Student: Which surface of the target, a PH domain-containing protein from Rotaria, does this minibinder cover?

Target: MLFEGSLSKWTNVIRGWQYRFFVLDPAQGMLMYYTSKENMAKGEQRGVVLLKDAHLGIDSEDDSTFTIRSNGKTFHFQARDAEERQKWISNLEDAICLNTVNTVCCVFVFDRKKIID

Starting binder: MRAEFTVRFRGREYPMELLYFPETDMWFVQLEEGDYPPLTEAEEDAIYAQARAEGRELLAELREEARAAQ

Co-folded model of the target and the binder:
Amino acid sequence: MLFEGSLSKWTNVIRGWQYRFFVLDPAQGMLMYYTSKENMAKGEQRGVVLLKDAHLGIDSEDDSTFTIRSNGKTFHFQARDAEERQKWISNLEDAICLNTVNTVCCVFVFDRKKIID
Amino acid sequence: MRAEFTVRFRGREYPMELLYFPETDMWFVQLEEGDYPPLTEAEEDAIYAQARAEGRELLAELREEARAAQ
């Protein structure tokens, strides 16, 4: 069973933050997203965030948002609260580490983030 | 594997990418950043529908290229 759920994703200045349904596939190294769970059932994806060599970004002053930098693009997400953000970050860190050649990278990324907790 | 293409919608060109993963035969289309005004939900839906249709035509080329690389 894949880790999945809704998050707000920044879209543009007109629509702002919009909910998307996300499905994390660690084996494929993909975070796929859809405009709704119904559209996922139809196979109508809206996009994908590739996790190989991706980087998570966390602001120490904001406990609900995070970013993923991948292939020169930055994706902005907002969870409902800090607990939901932490669940996503934990799963994303594991998936990124699994899809990065250097298996030690998870330890270094975690150490740099400890100043927040 | 990655290919670039454009979708023409209401007189504008929108940059798209097609991502193809030969190992699983998965493919995706994605709107890239570009010089265009912010889109409404309906506009983005229409652009993506057209992009998926056009992307299927490009997919055959990517599949052949992946086979040739083996």

Tutor: It covers a stretch of strands and neighbouring loops. There the target offers a hydrophobic patch of Met30, Met32, Val48 and Leu50, a loop including Asn12, Val13 and Ile14, and the basic residues Arg15, Arg20, Arg46 and Lys73. Every structure and binding effect we discuss is computed, not measured.

Student: What happens with Pro38Leu and Glu41Ala in the binder?

Tutor: Predicted binding is reduced. Loop residue Pro38 rests against the target's Asn12, Val13 and Ile14, and helix residue Glu41 forms salt bridges with its Arg15 and Arg20. This candidate cannot be placed reliably, and the effects of the two substitutions cannot be separated.

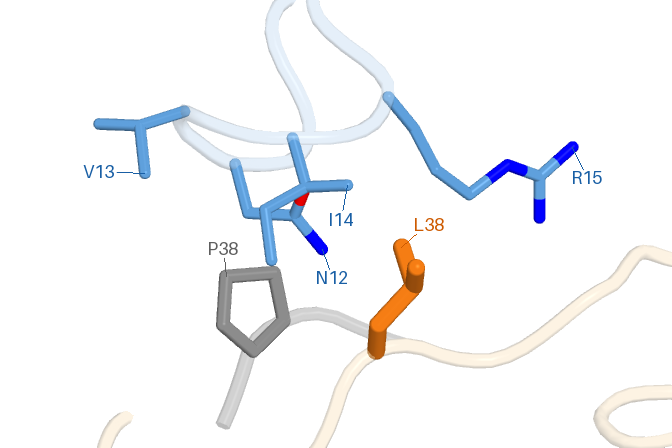
Pro38Leu near target Asn12, Val13, Ile14 and Arg15, with the old side chain gray, the new one orange and target residues blue. Here and below, any dashes link polar atoms that lie close in one sampled model; the text counts only contacts that most of the models share.

Student: And Gly34Gln with Glu41Ala?

Tutor: The pair is predicted to be deleterious, again with an uncertain pose. The binder's Gly34, in a loop, has no steady contact to lose. Alanine cannot keep Glu41's salt bridges, which makes it a suspect in both candidates.

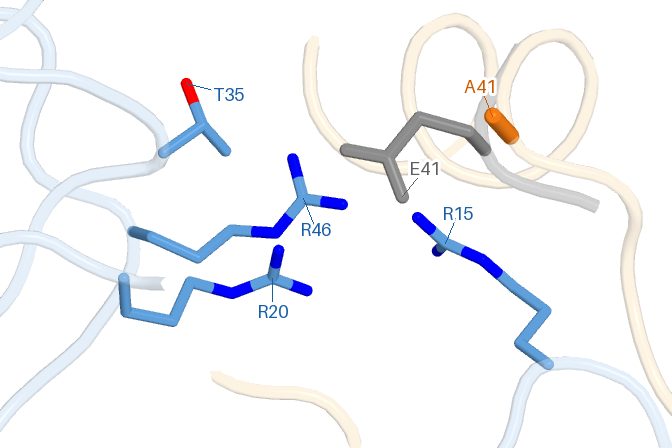
Glu41Ala near target Arg15, Arg20 and Arg46.

Student: What about Gln30Val alone?

Tutor: Predicted binding is greatly reduced. The binder's Gln30, in a loop, hydrogen-bonds to the backbone of target Val48. Valine cannot make that bond, and its branched shape may also disturb the loop, but without a dependable pose the cause stays open.

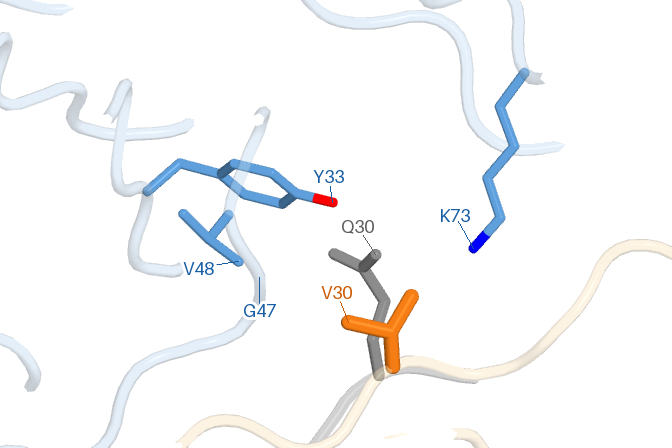
Gln30Val laid onto the earlier pose, near target Gly47, Val48 and Lys73.

Student: How do Glu32Arg and Pro38Arg fare?

Tutor: They are predicted to be deleterious, and no clear pose emerges. The binder's loop residue Glu32 has no steady partner, while Pro38 lies against the target's Asn12 to Ile14 segment. Added positive charge plausibly suits this basic surface poorly.

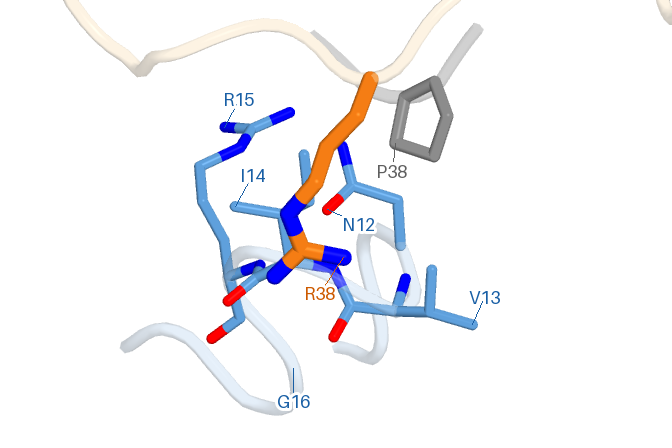
Pro38Arg laid onto the earlier pose, near target Asn12, Val13, Ile14 and Arg15.

Student: Suppose the helix takes Glu44Asn, Asp45Glu and Arg52Gln.

Tutor: Predicted binding is sharply reduced. Binder Glu44 pairs with target Arg15 and Arg46, Asp45 pairs with Arg46, and Arg52 hydrogen-bonds to the backbone of target Gln45. Removing one acid, lengthening another and replacing the arginine could unsettle that network, though the new arrangement is unresolved.

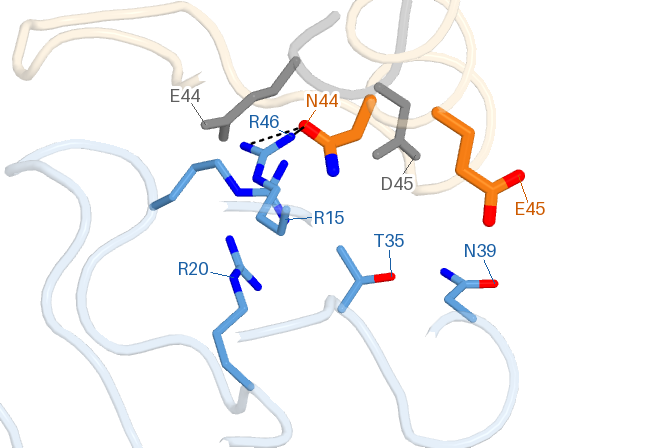
Glu44Asn and Asp45Glu near target Arg15, Arg20 and Arg46.

Student: What do Thr24Ser, Gly34Gln and Pro38Leu do?

Tutor: Together they are predicted to be beneficial, and this becomes the working design. All lie in binder loops. Ser24, like threonine, only grazes target Gln28. Gln34 now brushes target Lys9, Thr11, Lys73 and Phe75, while Leu38 loses proline's steady contacts. That hardly explains the gain, but two of these substitutions fared poorly alongside Glu41Ala, which adds to the suspicion on the alanine.

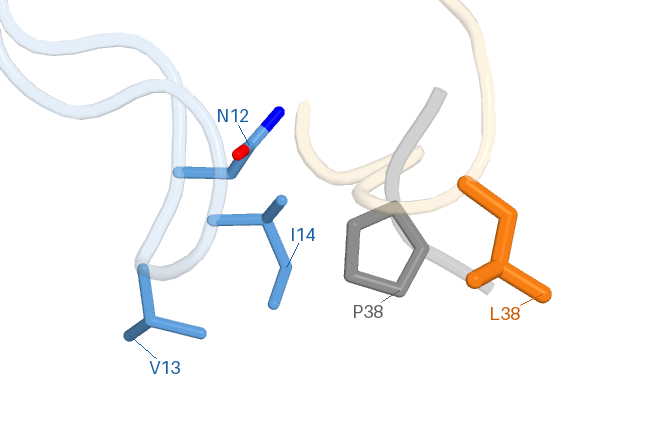
Pro38Leu near target Asn12, Val13 and Ile14.

Student: From there, what about Gln30His, Pro37Ile and Leu39Trp?

Tutor: The set is predicted to be strongly deleterious. In the working design, Gln30 bonds to target Val48, Pro37 leans on Ile14, and Leu39's backbone bonds to Arg15. Bulkier residues may distort these loop positions, but the candidate has no trustworthy pose to check.

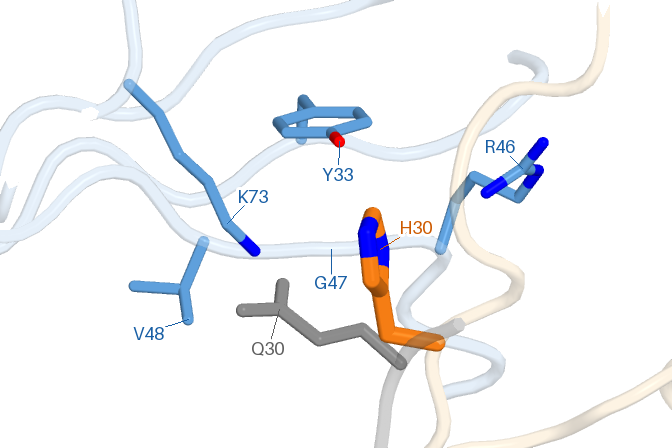
Gln30His near target Arg46, Gly47, Val48 and Lys73.

Student: And Tyr48Phe by itself?

Tutor: Predicted binding is reduced. The ring on the binder's helix still lies against target Arg46, but without its hydroxyl it loses the hydrogen bond to that residue's backbone. The bond appears useful in this setting.

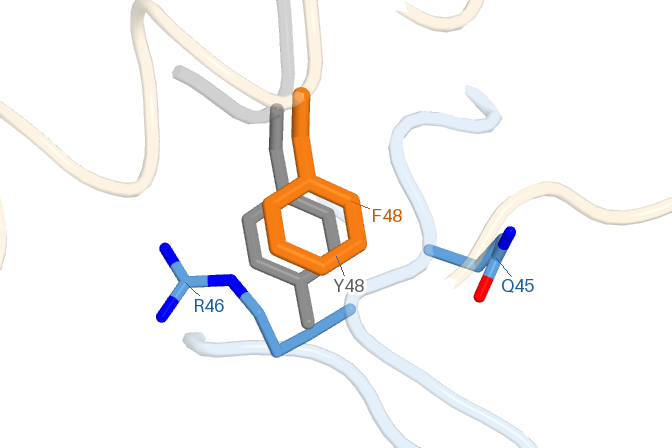
Tyr48Phe near target Gln45 and Arg46.

Student: What does Glu41Ala do on its own?

Tutor: It is predicted to be deleterious. Here the glutamate pairs with target Arg15, Arg20 and Arg46 and touches Gln18, whereas alanine just skims Arg15. Binder Leu39 also loses its backbone bond to Arg15. This isolates the substitution and suggests that the arginine cluster favors an acidic partner.

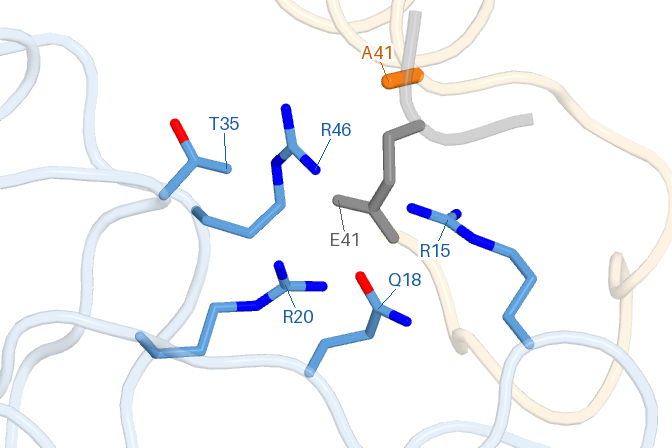
Glu41Ala near target Arg15, Gln18, Arg20 and Arg46.

Student: How about Asp45Lys with Arg52Gly?

Tutor: Predicted binding is much reduced, and the pose becomes unreliable. Lysine puts a positive charge where binder Asp45 pairs with target Arg46. Glycine removes Arg52's contacts with target Glu44 and Gln45 and may loosen the helix. Either could contribute.

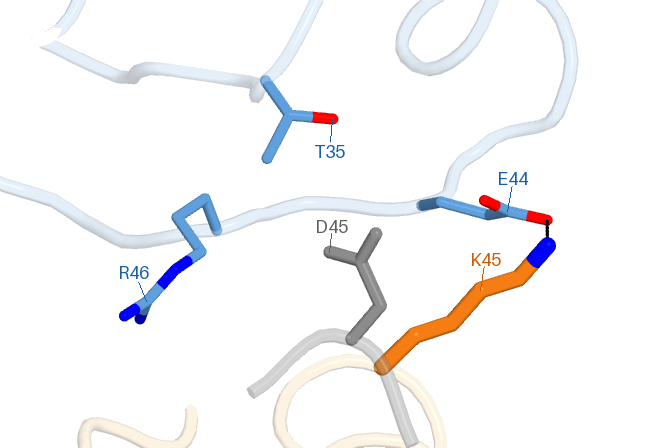
Asp45Lys near target Thr35, Glu44 and Arg46.

Student: And Glu41Thr with Tyr48Trp?

Tutor: That combination is predicted to be highly deleterious. Threonine lacks the charge Glu41 offers the target's arginines, while tryptophan replaces the tyrosine's hydroxyl and ring with a larger group beside target Arg46. Lost pairing and crowding are both plausible, as the model settles on no pose.

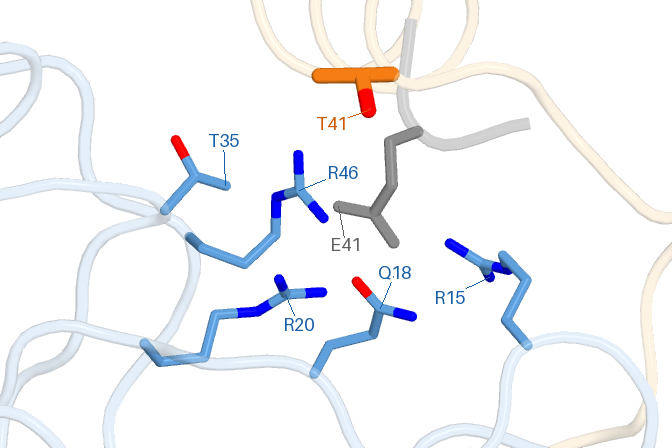
Glu41Thr laid onto the earlier pose, near target Arg15, Arg20 and Arg46.

Student: What happens with Gln30Pro?

Tutor: Predicted binding is improved, so proline enters the working design. It gives up the bond to target Val48 and makes no steady contact itself. Elsewhere, binder Met26 reaches target Met32, Leu31's backbone bonds to Arg46, and Glu32 pairs with Lys9. The binder's Glu17, Leu39 and Glu41 lose their links to Lys73, Arg15 and Arg20, respectively.

Student: Why would proline differ from valine?

Tutor: Both lose glutamine's bond, so that loss alone cannot explain valine's result. Proline restricts the backbone, and may hold the loop in a shape that positions its neighbours well.

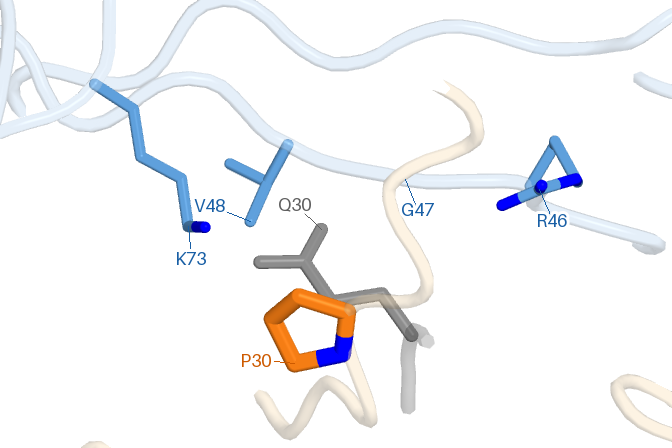
Gln30Pro near target Arg46, Gly47, Val48 and Lys73.

Student: What about Leu19Asp, Met26Thr and Leu31Phe?

Tutor: Predicted binding is markedly reduced. On the binder's strands, Asp19 loses leucine's faint contact with target Leu50, and Thr26 touches Gln28 instead of Met30 and Met32. Phe31 keeps the backbone bond to Arg46. Binder Phe28 trades target Met32 and Gln45 for Leu50, and Glu33 leaves Asn12. Poorer coverage of the hydrophobic patch is a likely cause.

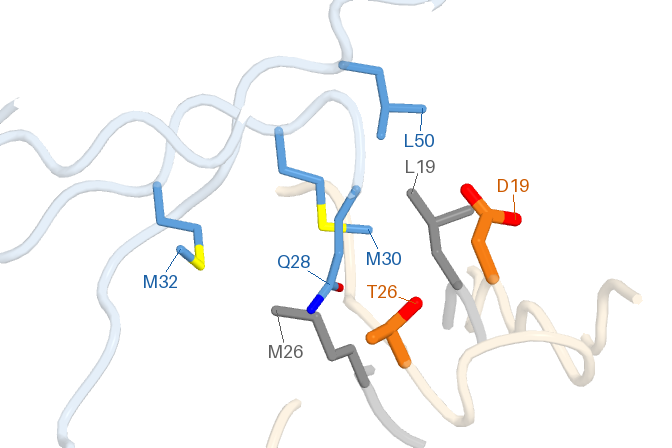
Met26Thr and Leu19Asp near target Gln28, Met30, Met32 and Leu50.

Student: And Glu44Gly together with Tyr48Phe?

Tutor: The pair is predicted to be beneficial and joins the working design. Gly44 gives up salt bridges to target Arg15 and Arg46. Phe48 stays against Arg46 but loses hydrogen bonds to the Gln45 and Arg46 backbone. Binder Glu33 and Glu41 also lose salt bridges to Lys9 and Arg15, respectively. These losses do not explain the gain. Tyr48Phe alone was unfavorable before Pro30 arrived, so either the new background or the glycine could make the difference.

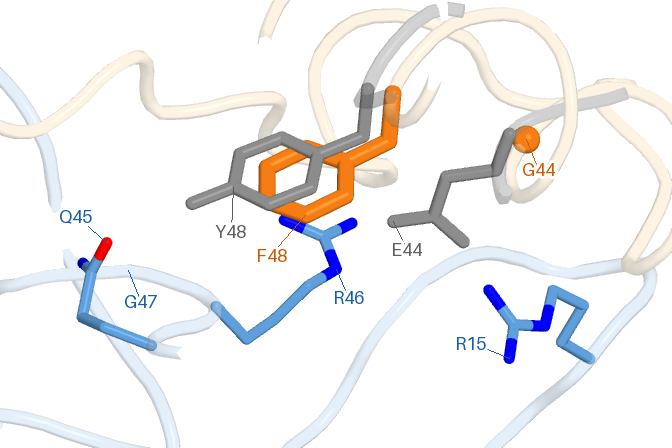
Tyr48Phe and Glu44Gly near target Arg15, Gln45 and Arg46.

Student: How do Phe21Trp, Glu32Lys and Asp35Glu fare?

Tutor: They are predicted to be very deleterious, leaving the binder's placement in doubt. Its strand residue Phe21 covers target Met30 and Leu50. Glu32 now pairs with Lys9, bonds to Tyr33 and touches Phe75, while Asp35 pairs with Lys73. Reversing the charge beside Lys9 looks costly, though the larger ring and longer acid may also matter.

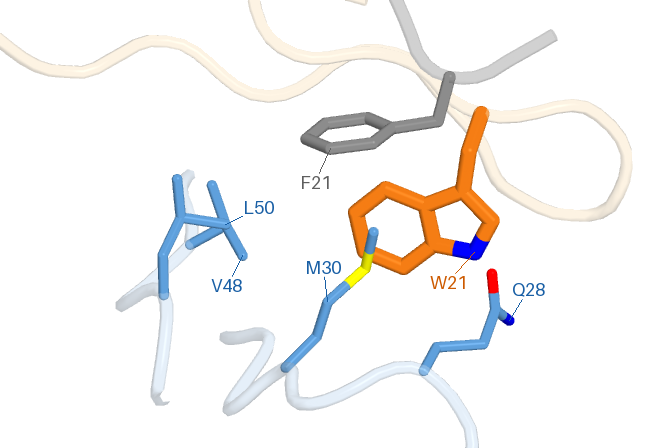
Phe21Trp laid onto the earlier pose, near target Met30, Val48 and Leu50.

Student: What does Phe28His do?

Tutor: Predicted binding is greatly reduced. From its strand, binder Phe28 contacts target Met30, Met32, Gln45 and Val48. Histidine keeps Gln45 and Val48, even adding a hydrogen bond to Gln45, but loses both methionines. A smaller, polar ring apparently cannot replace that hydrophobic packing.

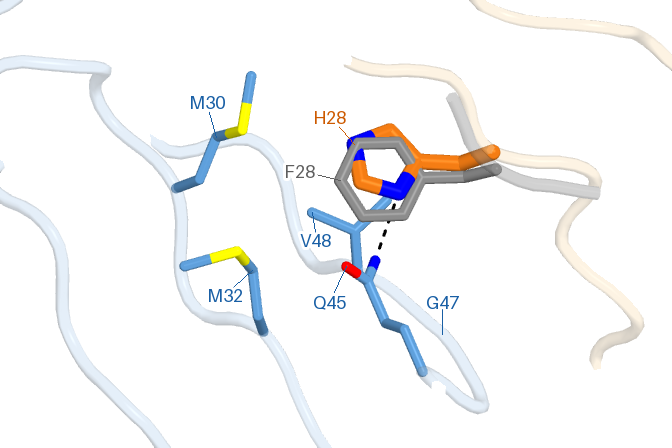
Phe28His near target Met30, Met32, Gln45 and Val48.

Student: And Met26Thr with Glu32Gln?

Tutor: This is predicted to be strongly deleterious. The shorter Thr26 scarcely reaches target Met30 and loses Met32. Gln32 stays against Phe75 but loses the Lys9 salt bridge and Tyr33 hydrogen bond. Binder Thr40 gains contact with Ile14, apparently too little to compensate. Either substitution could carry the cost.

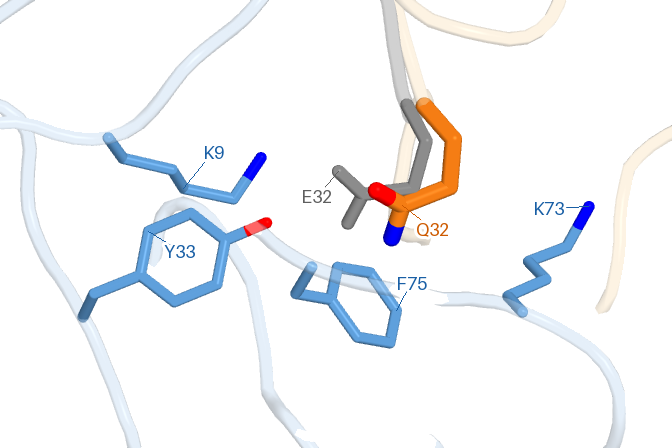
Glu32Gln near target Lys9, Tyr33, Lys73 and Phe75.

Student: What about Phe28Trp, Leu31Glu and Glu33Thr?

Tutor: Predicted binding is severely reduced, with no credible pose. Tryptophan may overfill Phe28's site, and glutamate may disturb the loop where Leu31's backbone bonds to target Arg46. Threonine removes the charge of binder Glu33, which pairs with target Arg15, Arg20 and Arg46 and lies against Thr11 and Asn12.

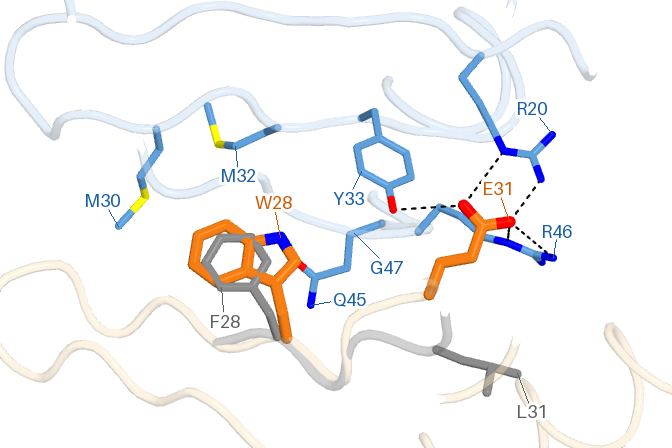
Phe28Trp and Leu31Glu near target Met30, Met32, Gln45 and Arg46.

Student: Which design comes out best overall?

Tutor: The working design carrying Thr24Ser, Gln30Pro, Gly34Gln, Pro38Leu, Glu44Gly and Tyr48Phe. Its predicted binding is greatly improved over the start, and its interface is modelled with confidence.

Final binder: MRAEFTVRFRGREYPMELLYFPESDMWFVPLEEQDYPLLTEAEGDAIFAQARAEGRELLAELREEARAAQ

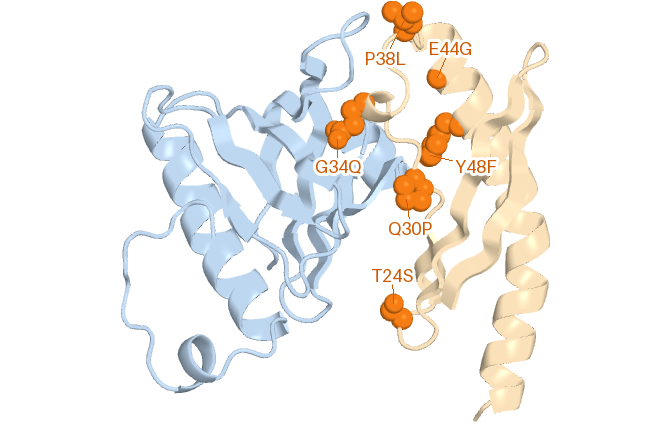
The whole final complex, with the target pale blue, the binder pale orange and side chains that differ from the start as orange spheres.

Student: So what does this target want from a binder?

Tutor: The predictions favor hydrophobic binder residues Phe21, Met26 and Phe28 over the target's Met30, Met32, Val48 and Leu50, with the clearest evidence for Phe28. They favor proline at binder position 30, followed by an acidic loop: Glu32 facing target Lys9, Glu33 facing the arginine cluster, and Asp35 facing Lys73. Binder backbone bonds add support, from Leu31 to Arg46, Gln34 to Thr11, and Tyr36 and Leu39 to Asn12. On the helix, they favor Phe48 against Arg46 and keeping Glu41, although it ends up touching Arg15 without a salt bridge.

They disfavor valine at binder position 30, alanine at 41 and histidine at 28. Candidates that shorten Met26, add positive charge or introduce tryptophan also fare poorly in the predictions, though always with other substitutions present.